Biochemist: The target is a bacterial aminoglycoside phosphotransferase, with this sequence: MNLGEPMAKGNTAEIYLYDNKIVKLFKEYLPGTESMNEAKKQKYAYSCGLPVPNVFEVTKIHDRQAIIMEYVKGVS

The starting nanobody, numbered sequentially along its chain, is: QVQLQESGGGLVQAGGSLRLSCAASGNPVSLLTLGWYRQAPGKEREFVAAIDIDGNTKYADSVKGRFTISRDNAKNTVYLQMNSLKPEDTAVYYCASILTDYWGQGTQVTVSS

Computed backbone of the complex, before any changes:
């Protein structure tokens, strides 16, 4: 899986656009539960009708934690 | 990374049934979008069925009503129940993590007339 160049970088994660979806790739130093905890909160917010991207997958890419989520144009 | 291992393939008579299993390791299946693809000799790999993390399923038209995808989170396994099998279903069946393009090694299904 080749993600190309990130569209954004932060202290805890890099953001990629891949196949019309957002891939949030977490930094290696974060606890191994970080992606799951964040995705759980985001899925809950989504189910409550808040304007956040839907989560499609919580996985690992190149041994790093990742969330694959909806690409909502104009939201970062 | 997720690792996927297919099993349950074999030789079956037309009209028969098989259940394929895809055992996952390295990631809970409840957090993945998983699916089944198949490839017959000399043909391109084609989509068969998928299940997303919300439990929604999708099927190729050629298998609707005959095949059912399901998952068992306790066993970390995804299944493909194949009923009313036809010779045209003969192929190598692959389990895949669809969004990250990871594939199992495949299991052969052969349907004799």
């Amino acid at each position: 899986m080749n993600l190309g160049e990130p569209m954004a970088k932060g202290n805890t994660a890099e953001i990629y656009l891949y196949d019309n979806k957002i891939v949030k790739l977490f930094k290696e130093y974060l606890p191994g539960t970080e992606s799951m905890n964040e995705a759980k909160k985001q899925k809950y917010a989504y189910s409550c009708g808040l304007p956040v991207p839907n989560v499609f997958e919580v996985t690992k890419i190149h041994d790093r934690q990742a969330i694959i989520m909806e690409y909502v144009k104009g939201v970062s | 990374q997720v690792q996927l291992q297919e099993s349950g393939g074999g030789l079956v008579q037309a009209g028969g049934s098989l259940r394929l299993s895809c055992a996952a390791s390295g990631n809970p299946v409840s957090l993945l979008t998983l699916g089944w693809y198949r490839q017959a000799p000399g043909k391109e790999r084609e989509f068969v069925a998928a299940i997303d993390i919300d439990g929604n399923t999708k099927y190729a038209d050629s298998v609707k009503g005959r095949f059912t995808i399901s998952r068992d989170n306790a066993k970390n396994t995804v299944y493909l129940q194949m009923n009313s099998l036809k010779p045209e279903d003969t192929a190598v069946y692959y389990c895949a993590s669809i969004l990250t393009d990871y594939w199992g090694q495949g299991t052969q299904v052969t349907v004799s007339s």

Structural biologist: All the structures and effects here come from computation, not from experimental measurement.

Biochemist: What does the first trial, T100->R in the binder's CDR3, do?

Structural biologist: It is expected to enhance affinity greatly. Threonine only rests against the target's M1, whereas the long, positive arginine forms a salt bridge with D19 in a target loop, the likely source of the gain. Nearby, binder I98 settles against the target's K21, F56 and E57, as L99 leaves K21 and E57. This design becomes the parent, the one we build on.

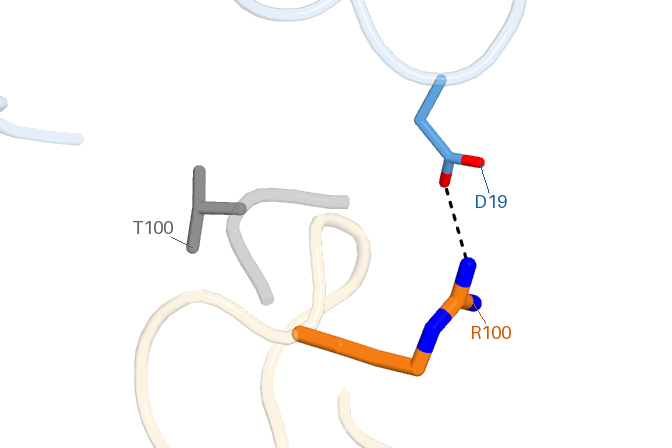
T100->R beside target D19, with the old side chain gray, the new one orange and target residues blue. These views use one predicted model apiece and draw its polar contacts as dashes; the text goes by what most predictions agree on, which may be fewer bonds.

Biochemist: And if that position is then changed again, R100->Y?

Structural biologist: That is expected to reduce affinity. Uncharged tyrosine cannot keep the salt bridge and merely grazes the target's D19. Binder D101 also ends up near the target's E57, a pairing of negative charges. R100 stays.

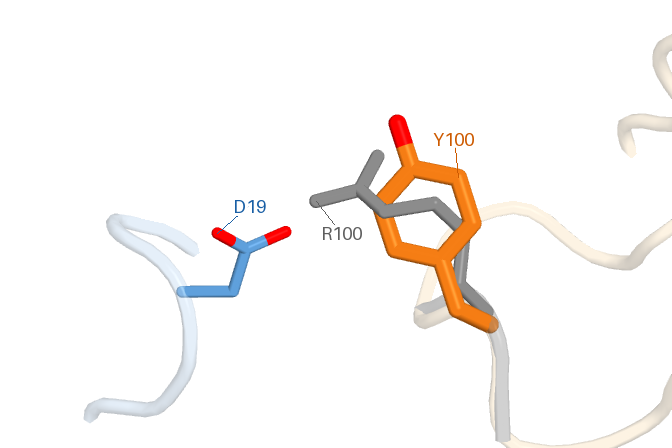
R100->Y with target D19.

Biochemist: What about I98->T, also in CDR3?

Structural biologist: A large reduction in affinity is expected. Threonine still touches the target's K21 and F56, reaches I68 and hydrogen-bonds to E57, but those bonds may not repay the loss of isoleucine's hydrophobic bulk. Binder R100 also comes close to the target's positive K21, and binder Y102 loses its hydrogen bond to the backbone of target K60. We keep I98.

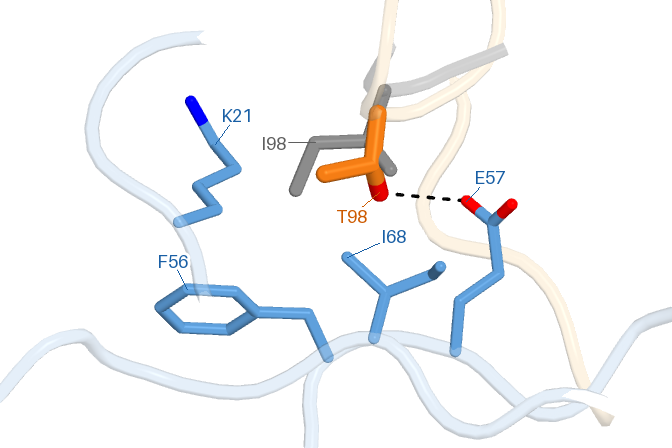
I98->T among target K21, F56, E57 and I68.

Biochemist: Suppose I98->H and R100->Y are made together.

Structural biologist: The pair is expected to reduce affinity sharply, and is dropped. No reliable binding arrangement emerges, so I cannot describe new contacts. The changes remove both the isoleucine lying against the target's strands and the salt bridge to target D19. Y100 is unfavorable alone, but histidine's own share is not isolated.

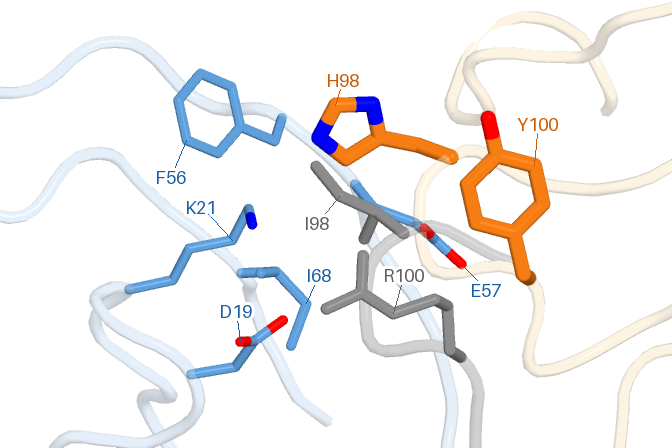
I98->H and R100->Y with target D19, K21, F56, E57 and I68.

Biochemist: How does L99->H, between those positions, fare?

Structural biologist: Affinity is expected to fall steeply, so leucine stays. In the parent it nestles against the target's M1, Y18 and I68, a largely hydrophobic patch. The variant's placement is uncertain, but a flat, polar imidazole plausibly suits that surface less well.

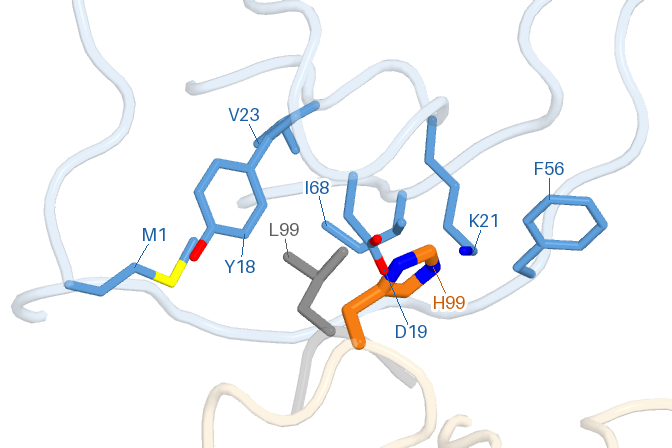
L99->H laid onto the parent's pose, near target M1, Y18 and I68.

Biochemist: The next trial combines L32->F in CDR1 with S97->P in CDR3.

Structural biologist: Together they are expected to reduce affinity greatly, and neither is kept. In the parent, L32 leans on the target's E57 and S97 just brushes it. The variant has no trustworthy pose. Phenylalanine might crowd the site, or proline might distort the loop; this trial cannot distinguish them.

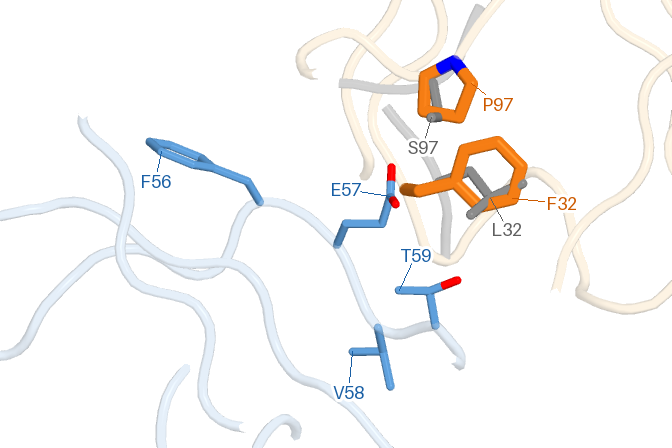
L32->F and S97->P laid onto the parent's pose, beside target F56, E57, V58 and T59.

Biochemist: What happens with L32->A alone?

Structural biologist: The expected result is much lower affinity. Alanine lacks the branch that leucine lays against the target's E57, and the complex is no longer modelled with confidence. I infer that leucine's bulk supports that contact or the shape of CDR1. L32 remains.

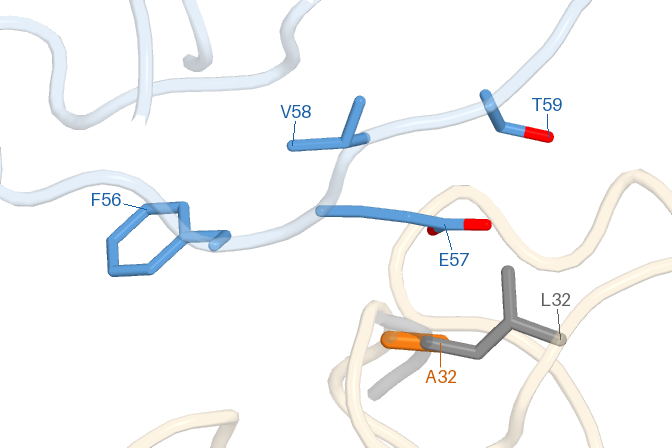
L32->A near target F56, E57, V58 and T59.

Biochemist: And its CDR1 neighbor, with L31->Y?

Structural biologist: It is expected to reduce affinity, so the parent stands. Like leucine, tyrosine touches the target's helical M36 and strand residue V58, and keeps a backbone-to-backbone hydrogen bond with V58. Binder P28 even gains contact with target M36, and binder I98 a backbone hydrogen bond to target E57. These contacts do not explain the loss.

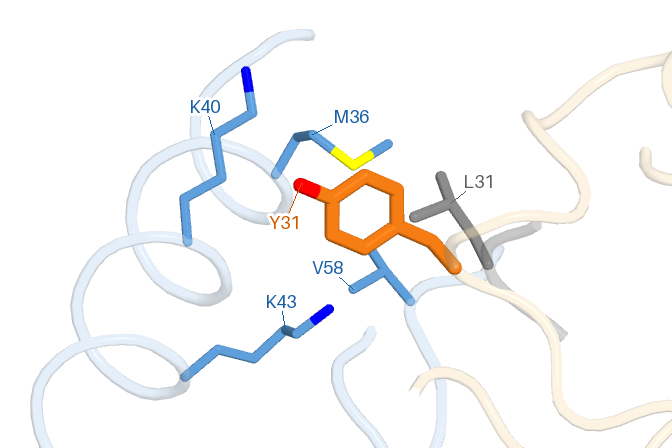
L31->Y with target M36, K40, K43 and V58.

Biochemist: What comes of T57->I in the binder's CDR2 with Y102->N in CDR3?

Structural biologist: This combination is expected to enhance affinity, and both substitutions enter the parent. Binder position 57 has no persistent target contact before or after, and asparagine gives up tyrosine's hydrogen bond to the backbone of target K60. Meanwhile, binder I98 gains contact with target I68 and a backbone hydrogen bond to target E57, though binder R100 moves near the like-charged target K21. CDR3 may sit better, but the cause is unclear and neither change can be credited alone.

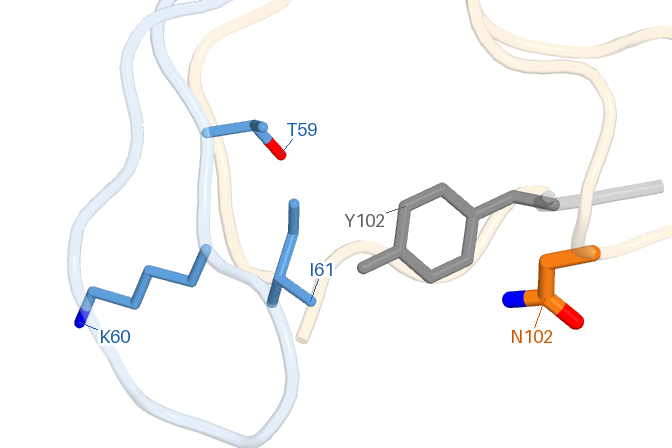
Y102->N near target T59, K60 and I61.

Biochemist: On that parent, what does S97->D do?

Structural biologist: It is expected to reduce affinity substantially and is discarded. Serine lies at the very edge of contact with the target's E57. Aspartate could bring repulsion as well as extra bulk, though with no dependable pose that is only an inference.

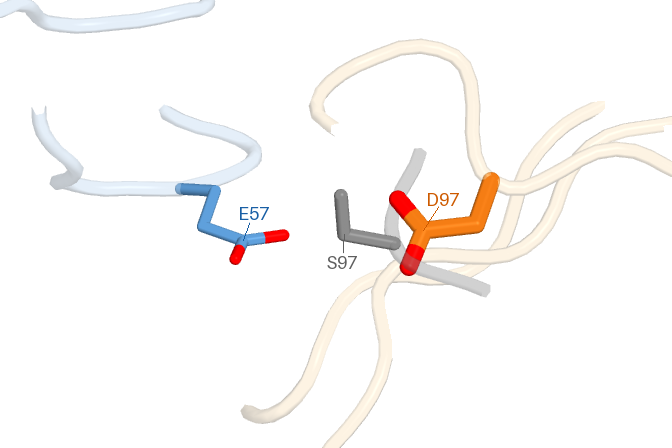
S97->D beside target E57.

Biochemist: And the neutral counterpart, S97->N?

Structural biologist: Here too, a large drop in affinity is expected, with the binding arrangement unresolved. Repulsion from the target's E57 therefore cannot be the general explanation. Both replacements are larger than serine, so limited room or altered loop geometry fits better. S97 stays.

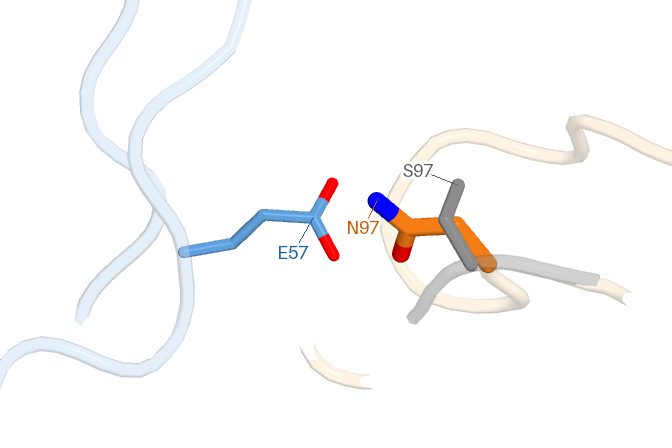
S97->N laid onto the parent's pose, beside target E57.

Biochemist: How about N27->R in CDR1 together with S97->G?

Structural biologist: They are expected to reduce affinity greatly, and we take neither. Arginine preserves asparagine's hydrogen bond to the backbone of target V58 and adds contact with target T59 and K60, while glycine, like serine, skims target E57. No lost contact accounts for the result. Glycine might loosen CDR3, or arginine might be ill suited beside a lysine, but their effects are not separated.

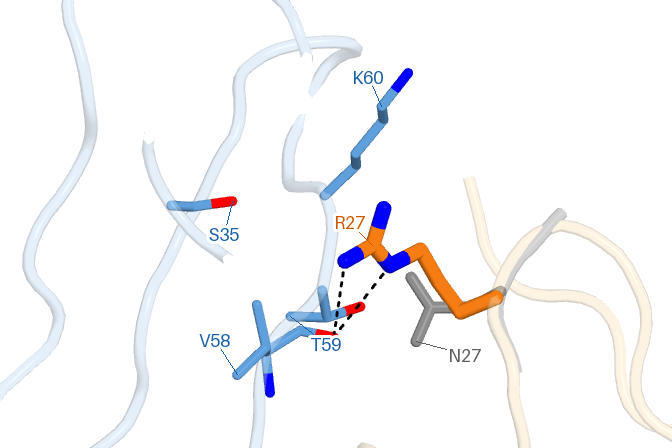
N27->R with target S35, V58, T59 and K60.

Biochemist: Back at binder position 31, what does L31->K give?

Structural biologist: A steep reduction in affinity is expected, so it is set aside. In this parent, leucine touches the target's V58 and bonds to it backbone to backbone. Lysine keeps both interactions and also reaches target M36. Its charge may be the liability, on a hydrophobic patch near the target's own K40 and K43.

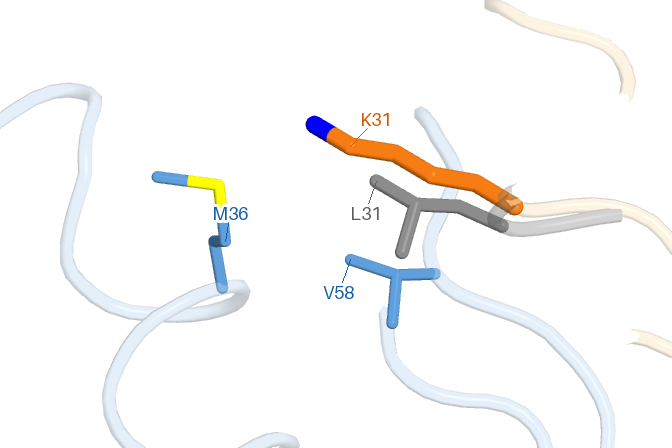
L31->K against target M36 and V58.

Biochemist: Now take L32->Q and T33->V, both in CDR1.

Structural biologist: Expected affinity is far lower, and the parent is unchanged. The variant cannot be placed reliably. Glutamine puts a polar group where leucine meets the target's E57. Valine has threonine's shape but lacks the hydroxyl that bonds to the backbone of target F56. Either change could be responsible.

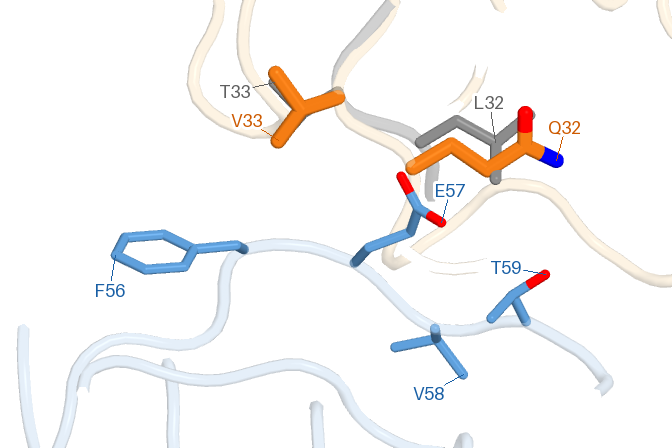
L32->Q and T33->V laid onto the parent's pose, with target F56, E57, V58 and T59.

Biochemist: What is the outcome of L31->W?

Structural biologist: It is expected to enhance affinity. Tryptophan keeps leucine's contact and backbone hydrogen bond with the target's V58, and spreads across M36, A39, K40 and K43 on the target helix. Its broad indole probably covers nonpolar surface there, including the lysines' hydrocarbon stems. Tyrosine does not achieve that coverage, so an aromatic ring alone seems insufficient. W31 joins the parent.

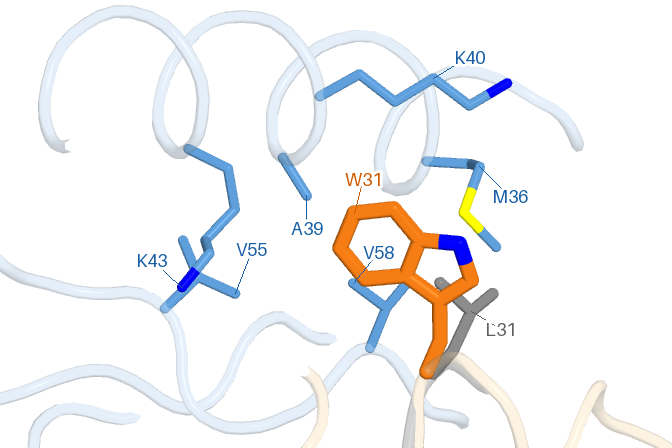
L31->W with target M36, A39, K40, K43, V55 and V58.

Biochemist: With W31 in place, how does R100->Y fare?

Structural biologist: It is expected to reduce affinity greatly. Tyrosine makes no lasting target contact. The swap relieves the like-charge pairing with target K21, and binder D101 gains a hydrogen bond to the backbone of target M1, but these apparently cannot replace the salt bridge to target D19. We retain R100.

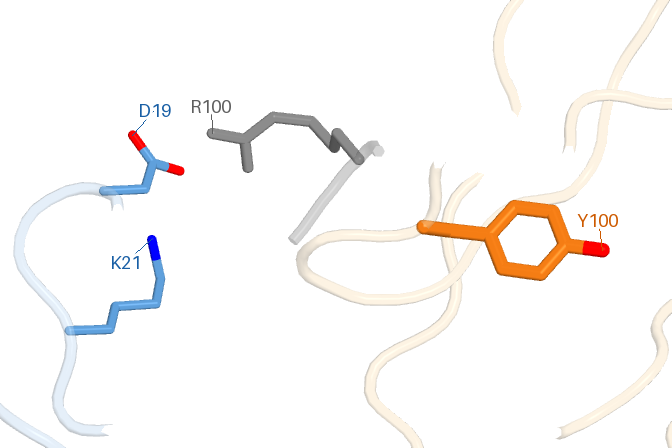
R100->Y near target D19 and K21.

Biochemist: And W31->M combined with T33->L?

Structural biologist: A large loss of affinity is expected, so both are rejected. Methionine keeps the interactions with the target's M36 and V58 but gives up A39, K40 and K43. Leucine retains the binder's backbone hydrogen bond to target E57 but loses threonine's bond to the backbone of target F56. Both losses may contribute.

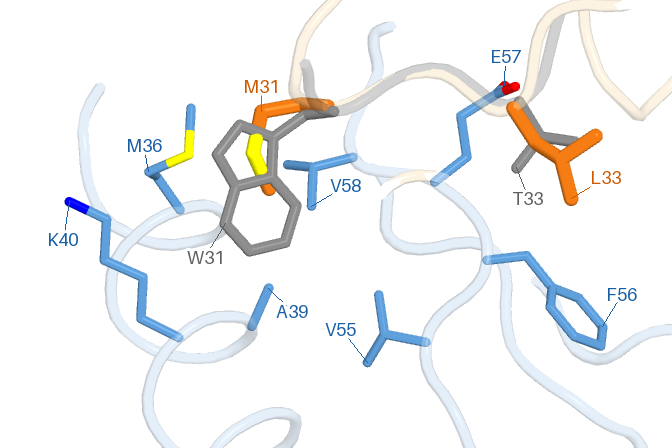
W31->M and T33->L with target M36, A39, K40, V55, F56, E57 and V58.

Biochemist: What does S97->Y do?

Structural biologist: It is expected to reduce affinity sharply, and serine stays. Serine's slight touch on the target's E57 gives way to a complex too uncertain to interpret. As with aspartate and asparagine, a larger side chain may disturb the base of CDR3.

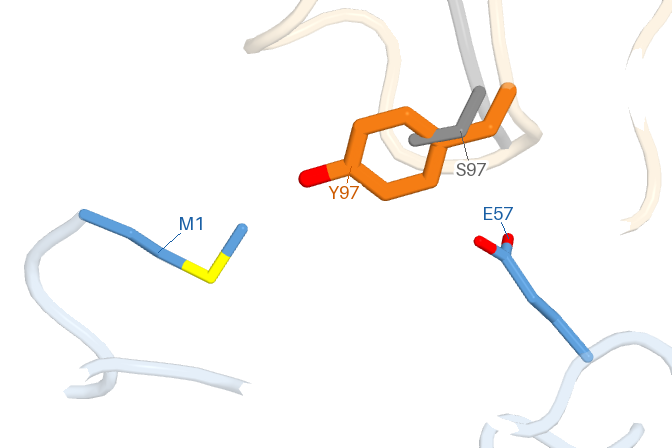
S97->Y near target M1 and E57.

Biochemist: Which design is best overall?

Structural biologist: The one carrying L31->W, T57->I, T100->R and Y102->N. Its interface is confidently modelled, and its expected affinity is far above the starting nanobody's. Its sequence is: QVQLQESGGGLVQAGGSLRLSCAASGNPVSWLTLGWYRQAPGKEREFVAAIDIDGNIKYADSVKGRFTISRDNAKNTVYLQMNSLKPEDTAVYYCASILRDNWGQGTQVTVSS

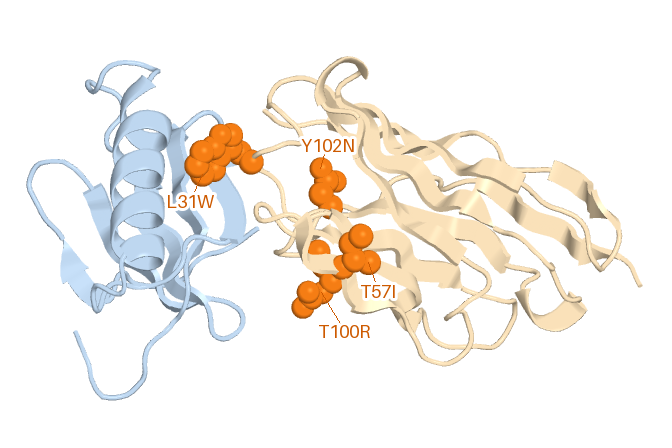
The final complex, with the target pale blue, the binder pale orange and side chains that differ from the start as orange spheres.

Biochemist: So what does this target want from a binder?

Structural biologist: The predictions favor a CDR1 that hydrogen-bonds along the target's F56 to V58 strand through N27, W31 and T33. They favor tryptophan at binder position 31 to cover the adjoining helix, leucine at 32, and threonine's hydroxyl at 33, although T33 is only changed in pairs. In CDR2, I53 meets the target's K43, V55 and F56, and D54 forms a salt bridge with K43; neither is varied.

In CDR3, the predictions favor a small serine at 97, hydrophobic I98 and L99 over the patch around the target's F56, I68 and Y18, and a positive R100 to pair with target D19. Binder I57 and N102 are supported only together. The changes to avoid are polar replacements at 98 or 99, larger residues at 97, alanine at 32, lysine or tyrosine at 31, and giving up the salt bridge at 100.